Editing a nanobody against a cupin domain-containing protein

The target was a cupin domain-containing protein from Pseudomonadota.

Target sequence: MFGAGAVMAADVPADSQLVQRSADLPAVAGSAEVFTGKVQVQNLSDPLPGMPVTSAYVIFEPGARSFWHTHPVGQTLIIVEGEGRSGVYGEKVSVLRKGDVVVCPKGVKHFHGAAPDQRMVQMTITAFDEQGSNVEWMEEVTDEQYLNTEE

Starting nanobody, numbered sequentially along the chain: EVQLVESGGGLVQPGGSLRLSCAASGRTLSQYLAAWFRQAPGQEREFVAGISRTGGYTLYADSVRGRFTNSRDNSKNTLYLQMNSLRAEDTAVYYCAAGLNNVVYNNKEAKFYDYWGQGTLVTVSS

The predicted pose of the binder on its target:
């Protein structure tokens, strides 16, 4: 191993830890090709060998949501702030509140987003498959589908 | 905004090797997920290799796995693609790409990368 922080050097040291300060983790606009409405994404952690998992905060403005999609391995969502929506294709949309956790198995067609009248921040934990994919994007979620809630 | 410039392309015999470089300027590359794509004449741009922001996770298209190695040196603000055992089918313009966010995107699709270099031509010919 070469010198710490050299990181190759900014890479994760083999015999220590990498601390990434929140100020150094930029938030960027989510693509309109996969989100409806205004969304920001802040990457948190990168995958490691043997731990092919990434994490992010996803910040949805009111009414914003992802397109329909699946994950080749799976995804966990944790609601950090506000009120969210998460739905499986063909089912009523679940209303989510701060602290709620969504576990979505591989291959399940779903979406997630904010409430129509409230901003939402979620933390995602998503695994990559051996081909380097963590998501397959599908079609836009219609207003009718998005508003079809349990509550 | 980051600017990307590829270099190292050229003419090489089948079985040979080339090393491509992608120098970044304007912003530090360590903030970006990075990838190499290529485009042969008459074809769509295809994913070749990807690397995480820290360099700790790499991925490859099936057609190049075992022959190509991507890497990054964040202290030099540079990405590399070592291409070994080159074949005629590897002939293409090679592009370096950088994306700010890949958590909710498919890393292999070109449309999800925000910044692109101009390309460097690799020709594998006897």
């Amino acid at each position: 191993m070469f010198g710490a922080g050299a990181v190759m050097a900014a890479d994760v040291p083999a015999d220590s830890q990498l601390v990434q300060r929140s100020a150094d983790l930029p938030a960027v606009a989510g693509s309109a090709e996969v989100f409806t409405g205004k969304v920001q994404v802040q990457n948190l952690s990168d995958p490691l060998p043997g731990m092919p998992v990434t994490s992010a905060y996803v910040i949805f403005e009111p009414g914003a949501r992802s397109f329909w999609h699946t994950h080749p391995v799976g995804q966990t969502l944790i609601i950090v702030e506000g009120e969210g929506r998460s739905g499986v294709y063909g089912e009523k949309v679940s209303v989510l509140r701060k602290g709620d956790v969504v576990v979505c198995p591989k291959g399940v067609k779903h979406f997630h987003g904010a409430a129509p009248d409230q901003r939402m921040v979620q933390m995602t934990i998503t695994a990559f498959d051996e081909q380097g994919s963590n998501v397959e994007w599908m079609e836009e979620v219609t207003d009718e589908q998005y508003l079809n809630t349990e509550e | 905004e980051v600017q990307l410039v590829e270099s190292g392309g050229g003419l090489v015999q089948p079985g040979g090797s080339l090393r491509l470089s992608c120098a970044a300027s304007g912003r530090t590359l360590s903030q970006y997920l990075a990838a190499w794509f290529r485009q042969a004449p008459g074809q769509e741009r295809e994913f070749v290799a990807g690397i995480s922001r820290t360099g700790g996770y790499t991925l490859y298209a099936d057609s190049v796995r075992g022959r190509f190695t991507n890497s990054r040196d964040n202290s030099k603000n540079t990405l590399y693609l070592q291409m070994n055992s080159l074949r005629a089918e590897d002939t293409a313009v090679y592009y370096c790409a950088a994306g700010l966010n890949n958590v909710v995107y498919n890393n292999k699709e070109a449309k999800f990368y925000d910044y692109w270099g101009q390309g460097t031509l690799v020709t594998v010919s006897s």

All structures and changes in binding described here were computed, and none was measured.

1. L100P, in CDR3, was predicted to be neutral, and the starting design remained the current lead. Proline still packed against target V28 but gave up leucine's backbone hydrogen bond to target N43. The pose shifted, and binder N101 and V104 lost some packing too, apparently at little net cost.

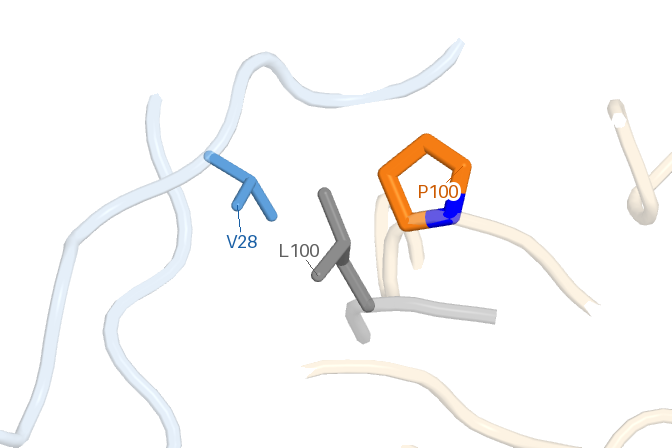
L100P beside target V28, with the old side chain in gray, the new one in orange and target residues in blue. Here and below, any dashes link polar atoms that lie close in one sampled model; the description keeps to bonds found in a majority of the models.

2. With Y57D in CDR2, predicted affinity decreased, and the edit was dropped. The tyrosine had rested against target P47, P52 and F128 and hydrogen-bonded to the backbone of D129. The candidate could not be docked reliably, but a short, charged aspartate was plausibly a poor substitute for a ring on that nonpolar patch.

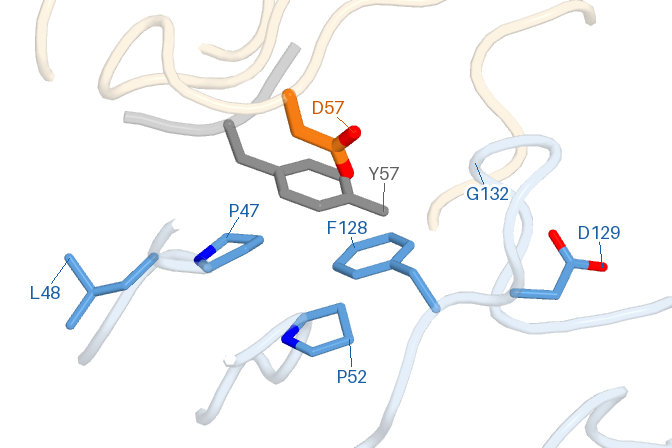
Y57D with target P47, P52, F128 and D129.

3. S52K, also in CDR2, was expected to give a weaker binder and was not kept. Serine had sat against target D46 and P47. Lysine might have paired with that aspartate, but no dependable model of the complex emerged, so the contacts offered no explanation.

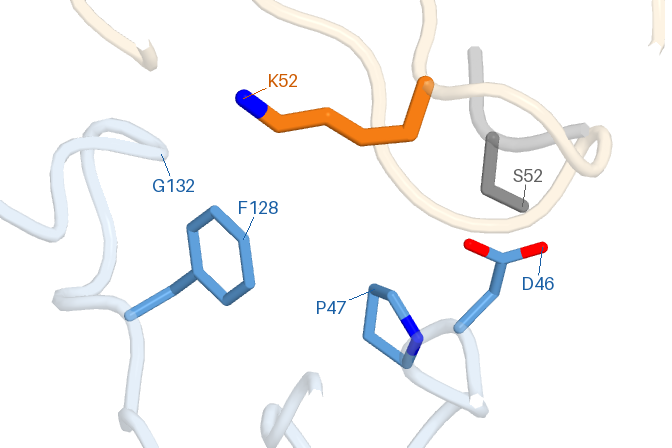
S52K with target D46, P47 and F128.

4. V104G, in CDR3, was predicted to be beneficial, and this candidate became the current lead. Glycine gave up valine's packing on target F35 and W137 but kept the backbone hydrogen bond to W137. As the pose shifted, binder V103 moved onto F35, and binder S52 and N74 gained hydrogen bonds to target D46 and D11, respectively. Some packing was lost elsewhere, but removing the side chain seemed to let the nanobody seat better overall.

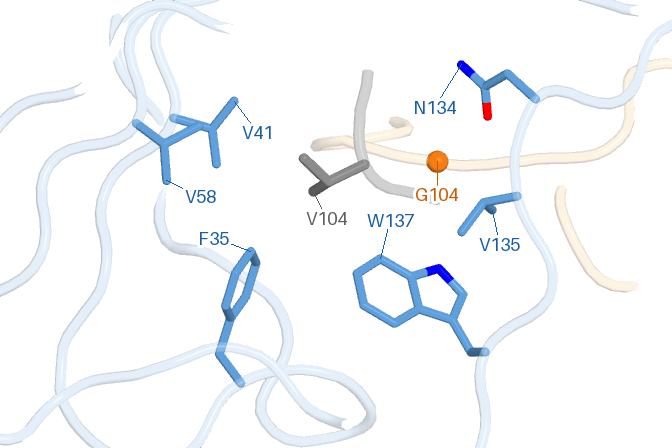
V104G with target F35, V135 and W137.

5. S52F left predicted affinity about the same, so serine stayed. Phenylalanine exchanged the hydrogen bond to target D46 for broader packing across D46, P47 and F128, and the pose moved, with gains and losses elsewhere. The trade appeared even. That a ring fitted here also suggested that size alone had not been lysine's problem, although the lead had changed in between.

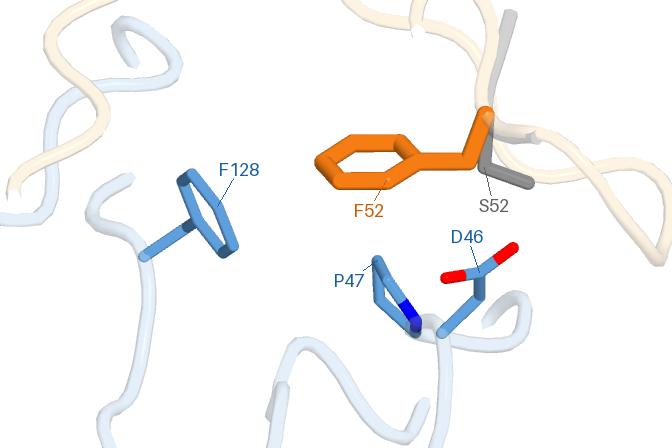
S52F with target D46, P47 and F128.

6. Y57H in CDR2 and L100I in CDR3 were made together; predicted affinity decreased, and both were discarded. Histidine still touched target P47 and P52, and isoleucine still touched V28. However, the pose shifted and binder Y105 lost a backbone hydrogen bond to target N134. Neither edit was tested alone, so the blame could not be assigned.

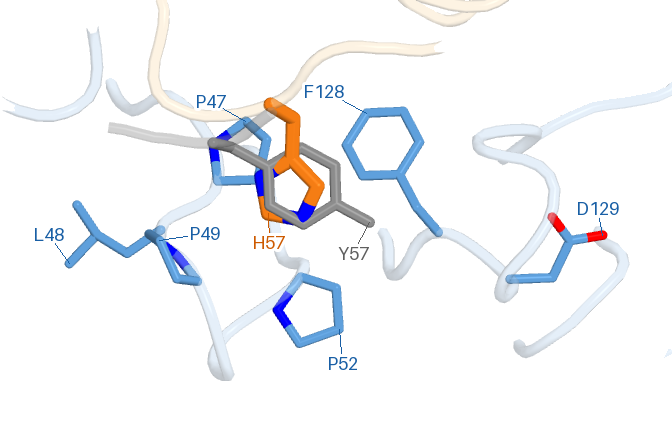
Y57H with target P47, P52 and F128.

7. The candidate with V103A in CDR3 was expected to be a stronger binder and took over as the current lead, retaining V104G. Valine had packed against target F35, V41 and W137, whereas alanine made a backbone hydrogen bond to W137. Nearby, binder N101 gained a backbone hydrogen bond to target N43, and binder N102 paired backbone to backbone with target S31. Less bulk probably let the loop's main chain settle against the target, outweighing the lost hydrophobic contact.

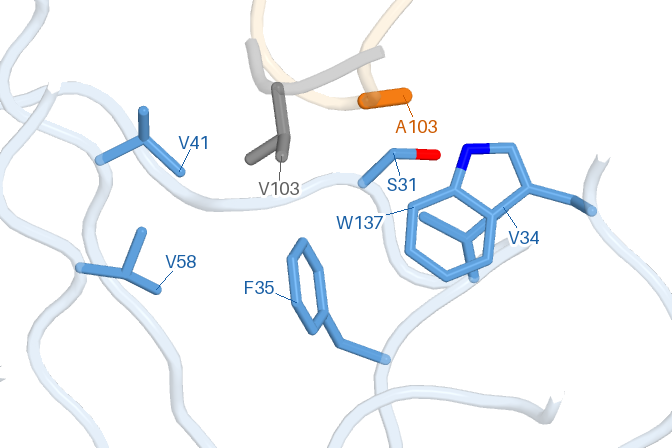
V103A with target S31, F35, V41 and W137.

8. N107V, further along CDR3, made no appreciable difference to predicted affinity and was set aside. Both residues paired backbone to backbone with target G132, and valine replaced asparagine's side-chain hydrogen bond to that glycine with packing. Binder Q31 reached target P26, while binder N102 lost its hold on target A29 and S31. The main chain at 107 seemed to matter more than the side chain.

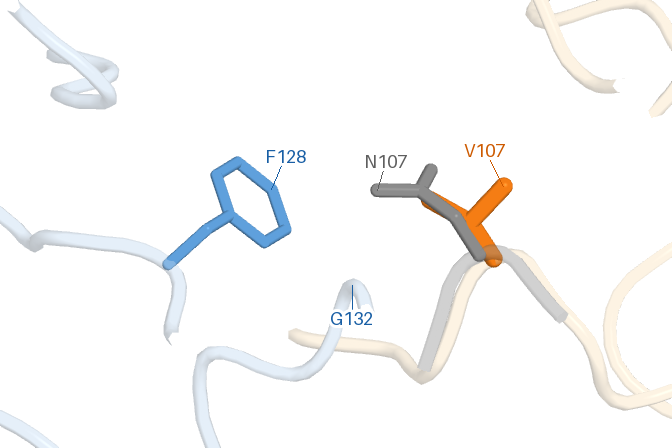
N107V with target F128 and G132.

9. Next door, N106L was predicted to be deleterious, and the current lead stood. Asparagine had packed on target S133, while leucine lay against F128 instead. Binder Y105 lost its backbone hydrogen bonding to target N134, suggesting that the new hydrophobic contact came at the price of disturbing the adjacent backbone pairing.

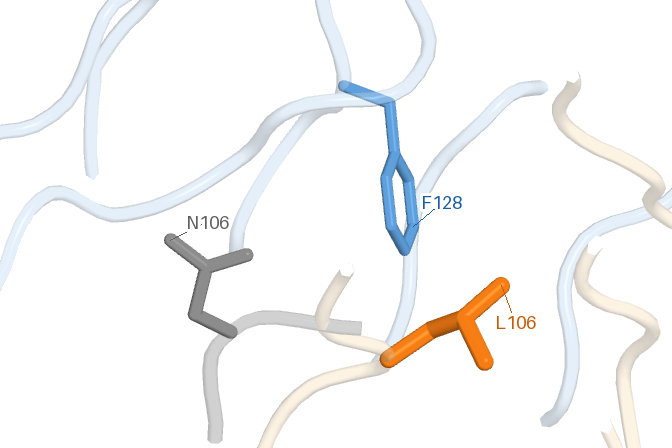
N106L with target F128, the old binder being laid onto the new pose.

10. Combining R53W in CDR2 with N106T in CDR3 lowered predicted affinity sharply, and neither was kept. Arginine had formed a salt bridge with target D46 and hydrogen bonds to D46 and the L44 backbone; tryptophan merely packed against N43 and D46. Threonine added hydrogen bonds to target G132 and S133, but the pose shifted and binder N101 and N102 lost backbone bonds to target N43 and S31. Losing the arginine was a plausible cause, though the paired edits could not establish that.

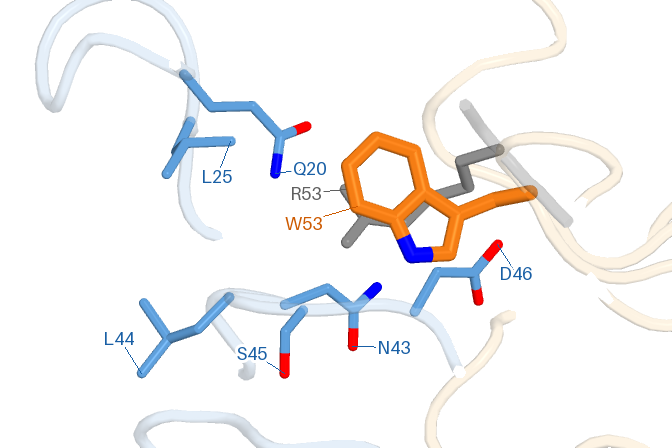
R53W with target N43, L44 and D46.

11. Y105D, in CDR3, was expected to make a much weaker binder, and tyrosine was retained. Its ring had packed on target F128 while its backbone hydrogen-bonded to N134. Aspartate kept neither interaction and only grazed target S133 and V135. The ring probably helped hold this stretch of main chain in place, which would explain how a side-chain edit could cost backbone bonds.

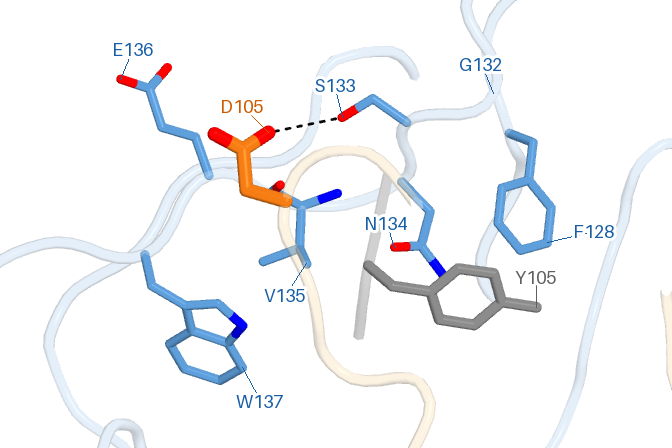
Y105D with target F128, S133, N134 and V135.

12. G104R was predicted to be strongly deleterious, leaving the current lead unchanged. Glycine had only brushed target N134 and V135, and the arginine candidate had no trustworthy placement on the target. Together with the earlier gain from removing valine, this suggested that there was little room for a side chain at 104.

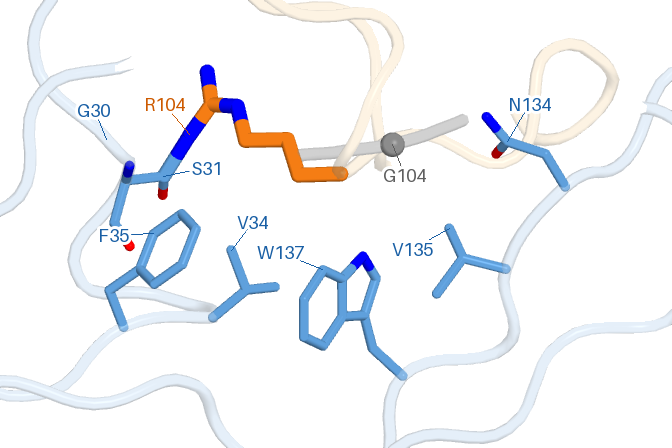
G104R with target F35, N134, V135 and W137.

13. For G55Y in CDR2, predicted affinity fell steeply, and the edit went no further. The glycine had made only glancing contact with target D11, and the new complex was too uncertain to interpret. Tyrosine may have crowded the interface or disfavored a loop conformation open to glycine. Sparse contact was evidently no guarantee of spare room.

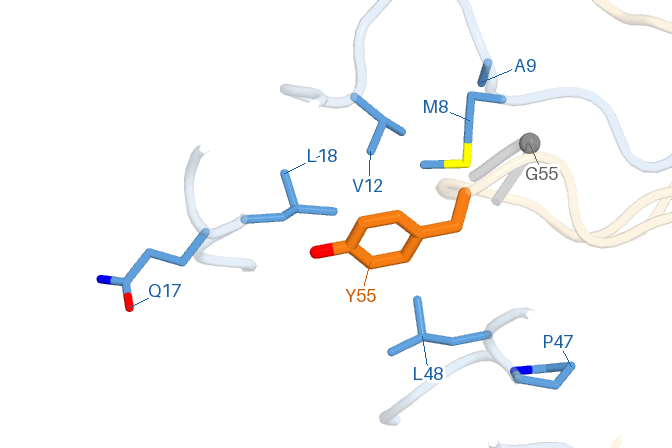
G55Y with target M8, A9, V12 and L18.

14. L100Y and N107V were introduced together in CDR3, and predicted affinity increased; both joined V103A and V104G in the current lead. Leucine had by then only skimmed target V28 and N43. Tyrosine packed against P26, V28 and N43 and hydrogen-bonded to the backbones of P26 and N43, while valine sat on target G132 as in candidate 8. Because N107V alone had been neutral on the same lead, the tyrosine probably supplied the gain. It offered a broad ring and a hydroxyl, which leucine, proline and isoleucine all lacked.

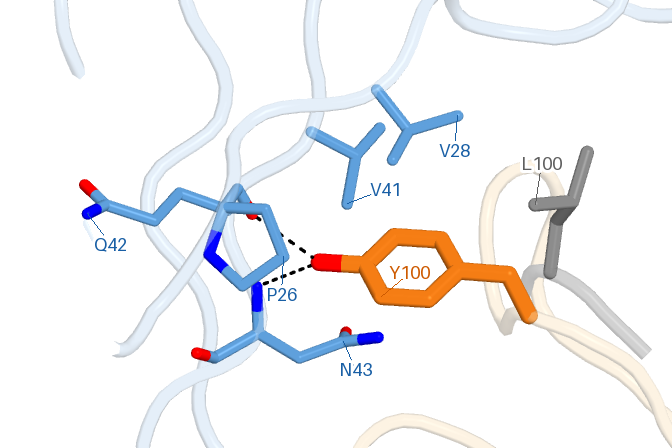
L100Y with target P26, V28 and N43.

15. T54F, in CDR2, was predicted to be neutral and was not adopted. Threonine had packed on target V12, L18 and D46, paired backbone to backbone with V12, and bonded to D46 through both side chain and backbone. Phenylalanine kept the backbone bond to D46 and packed on L18, Q20 and D46. Its larger nonpolar surface presumably made up for the lost hydrogen bonds.

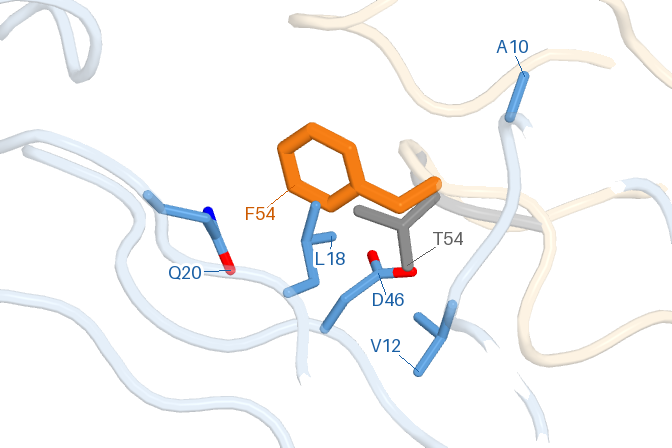
T54F with target V12, L18, Q20 and D46.

16. N106D was expected to yield a weaker binder, so the current lead was kept. Aspartate packed on target S133 just as asparagine had. Elsewhere, binder G104 and F112 gained contacts with target W137, while binder N74 and N102 lost contacts with target D11 and A29. The local contacts did not explain the result, though a negative charge may have been unwelcome on this acidic target.

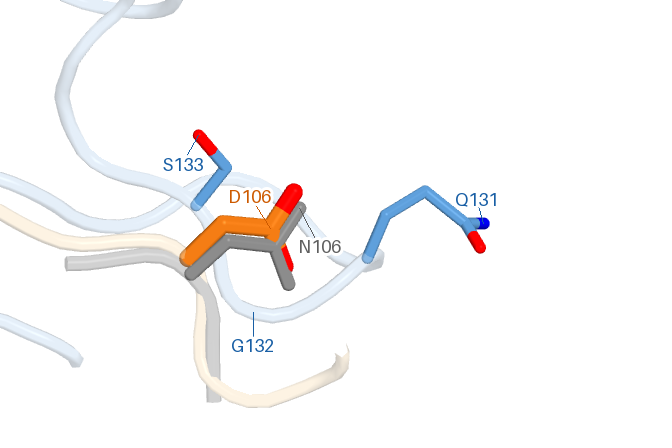
N106D with target Q131, G132 and S133.

17. T54N lowered predicted affinity and was left behind. Asparagine still packed on target V12 and D46 and kept the backbone bond to D46, but lost the V12 backbone pairing, the L18 packing and the side-chain bond to D46. Binder S52 also lost its hydrogen bond to D46. Unlike phenylalanine, asparagine apparently offered no nonpolar contact in compensation.

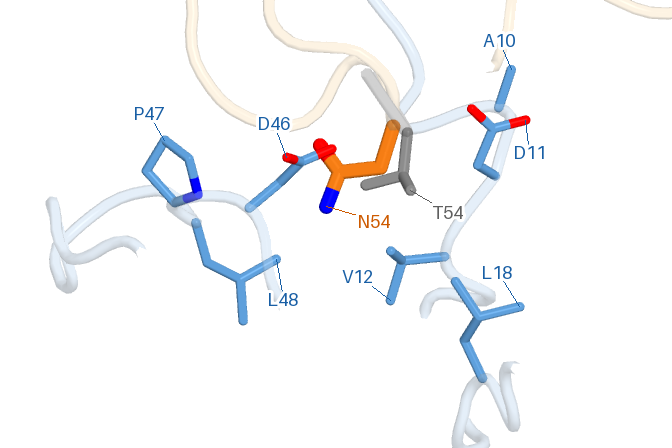
T54N with target V12, L18 and D46.

18. N106H was predicted to be beneficial, and the candidate became the current lead. Histidine packed on target V135 in place of asparagine's contact with S133. Binder Y57, N102 and A103 gained packing on target F128, S31 and V34, respectively, against losses at target P52 and Q131. A polar ring may have suited this spot because it reached V135 without leucine's disturbance of the Y105 backbone or aspartate's negative charge.

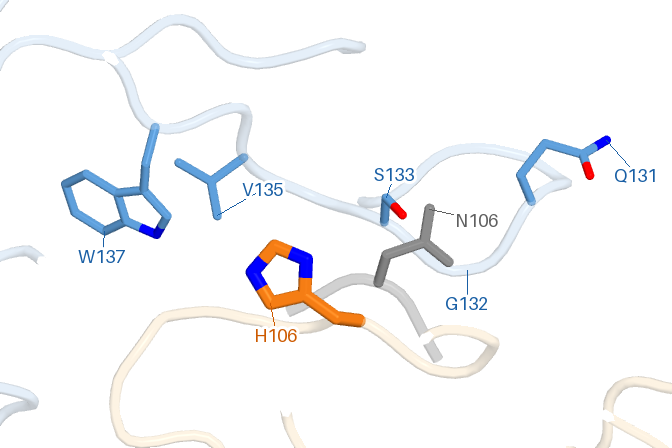
N106H with target S133 and V135.

That last candidate was the best overall. It carried L100Y, V103A, V104G, N106H and N107V, all in CDR3, had a confidently modelled interface, and was expected to be a much stronger binder than the starting nanobody.

Final sequence: EVQLVESGGGLVQPGGSLRLSCAASGRTLSQYLAAWFRQAPGQEREFVAGISRTGGYTLYADSVRGRFTNSRDNSKNTLYLQMNSLRAEDTAVYYCAAGYNNAGYHVKEAKFYDYWGQGTLVTVSS

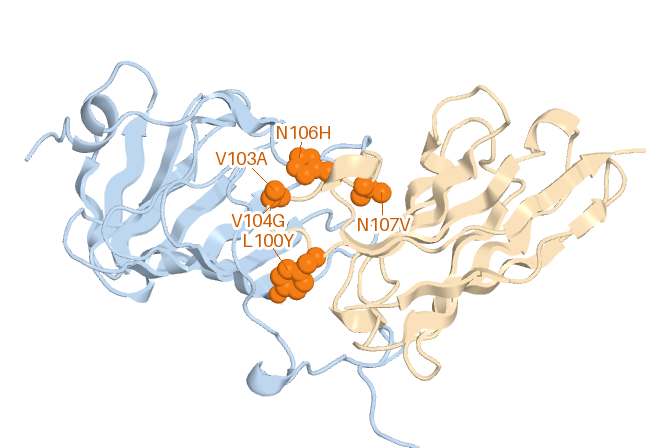
The final complex, with the target in pale blue, the binder in pale orange and the side chains that differ from the start as orange spheres.

Against this target, the predictions favored a CDR3 that lay close enough to bond through its backbone, with small residues in the middle and rings on either side. Alanine at binder 103 and glycine at 104 suited the surface around target V34, F35 and W137. Tyrosine was preferred at 100, against target P26, V28 and N43, and at 105, against F128 and N134. Histidine was the best residue tried at 106, beside target V135, while either asparagine or valine served at 107, whose backbone paired with target G132.

In CDR2, the predictions favored keeping the network around target D46: serine at binder 52, arginine at 53 for the salt bridge, and threonine at 54, which also reached target V12 and L18. Phenylalanine was tolerated at 52 or 54 without a gain. Glycine remained the choice at 55, and tyrosine at 57, over target P47 and F128.

The predictions argued against bulk at binder 55 or 104, aspartate at 57, 105 or 106, lysine at 52, asparagine at 54 and leucine at 106. R53W, N106T, Y57H and L100I were unfavorable only as tested in pairs, so their individual effects remained open.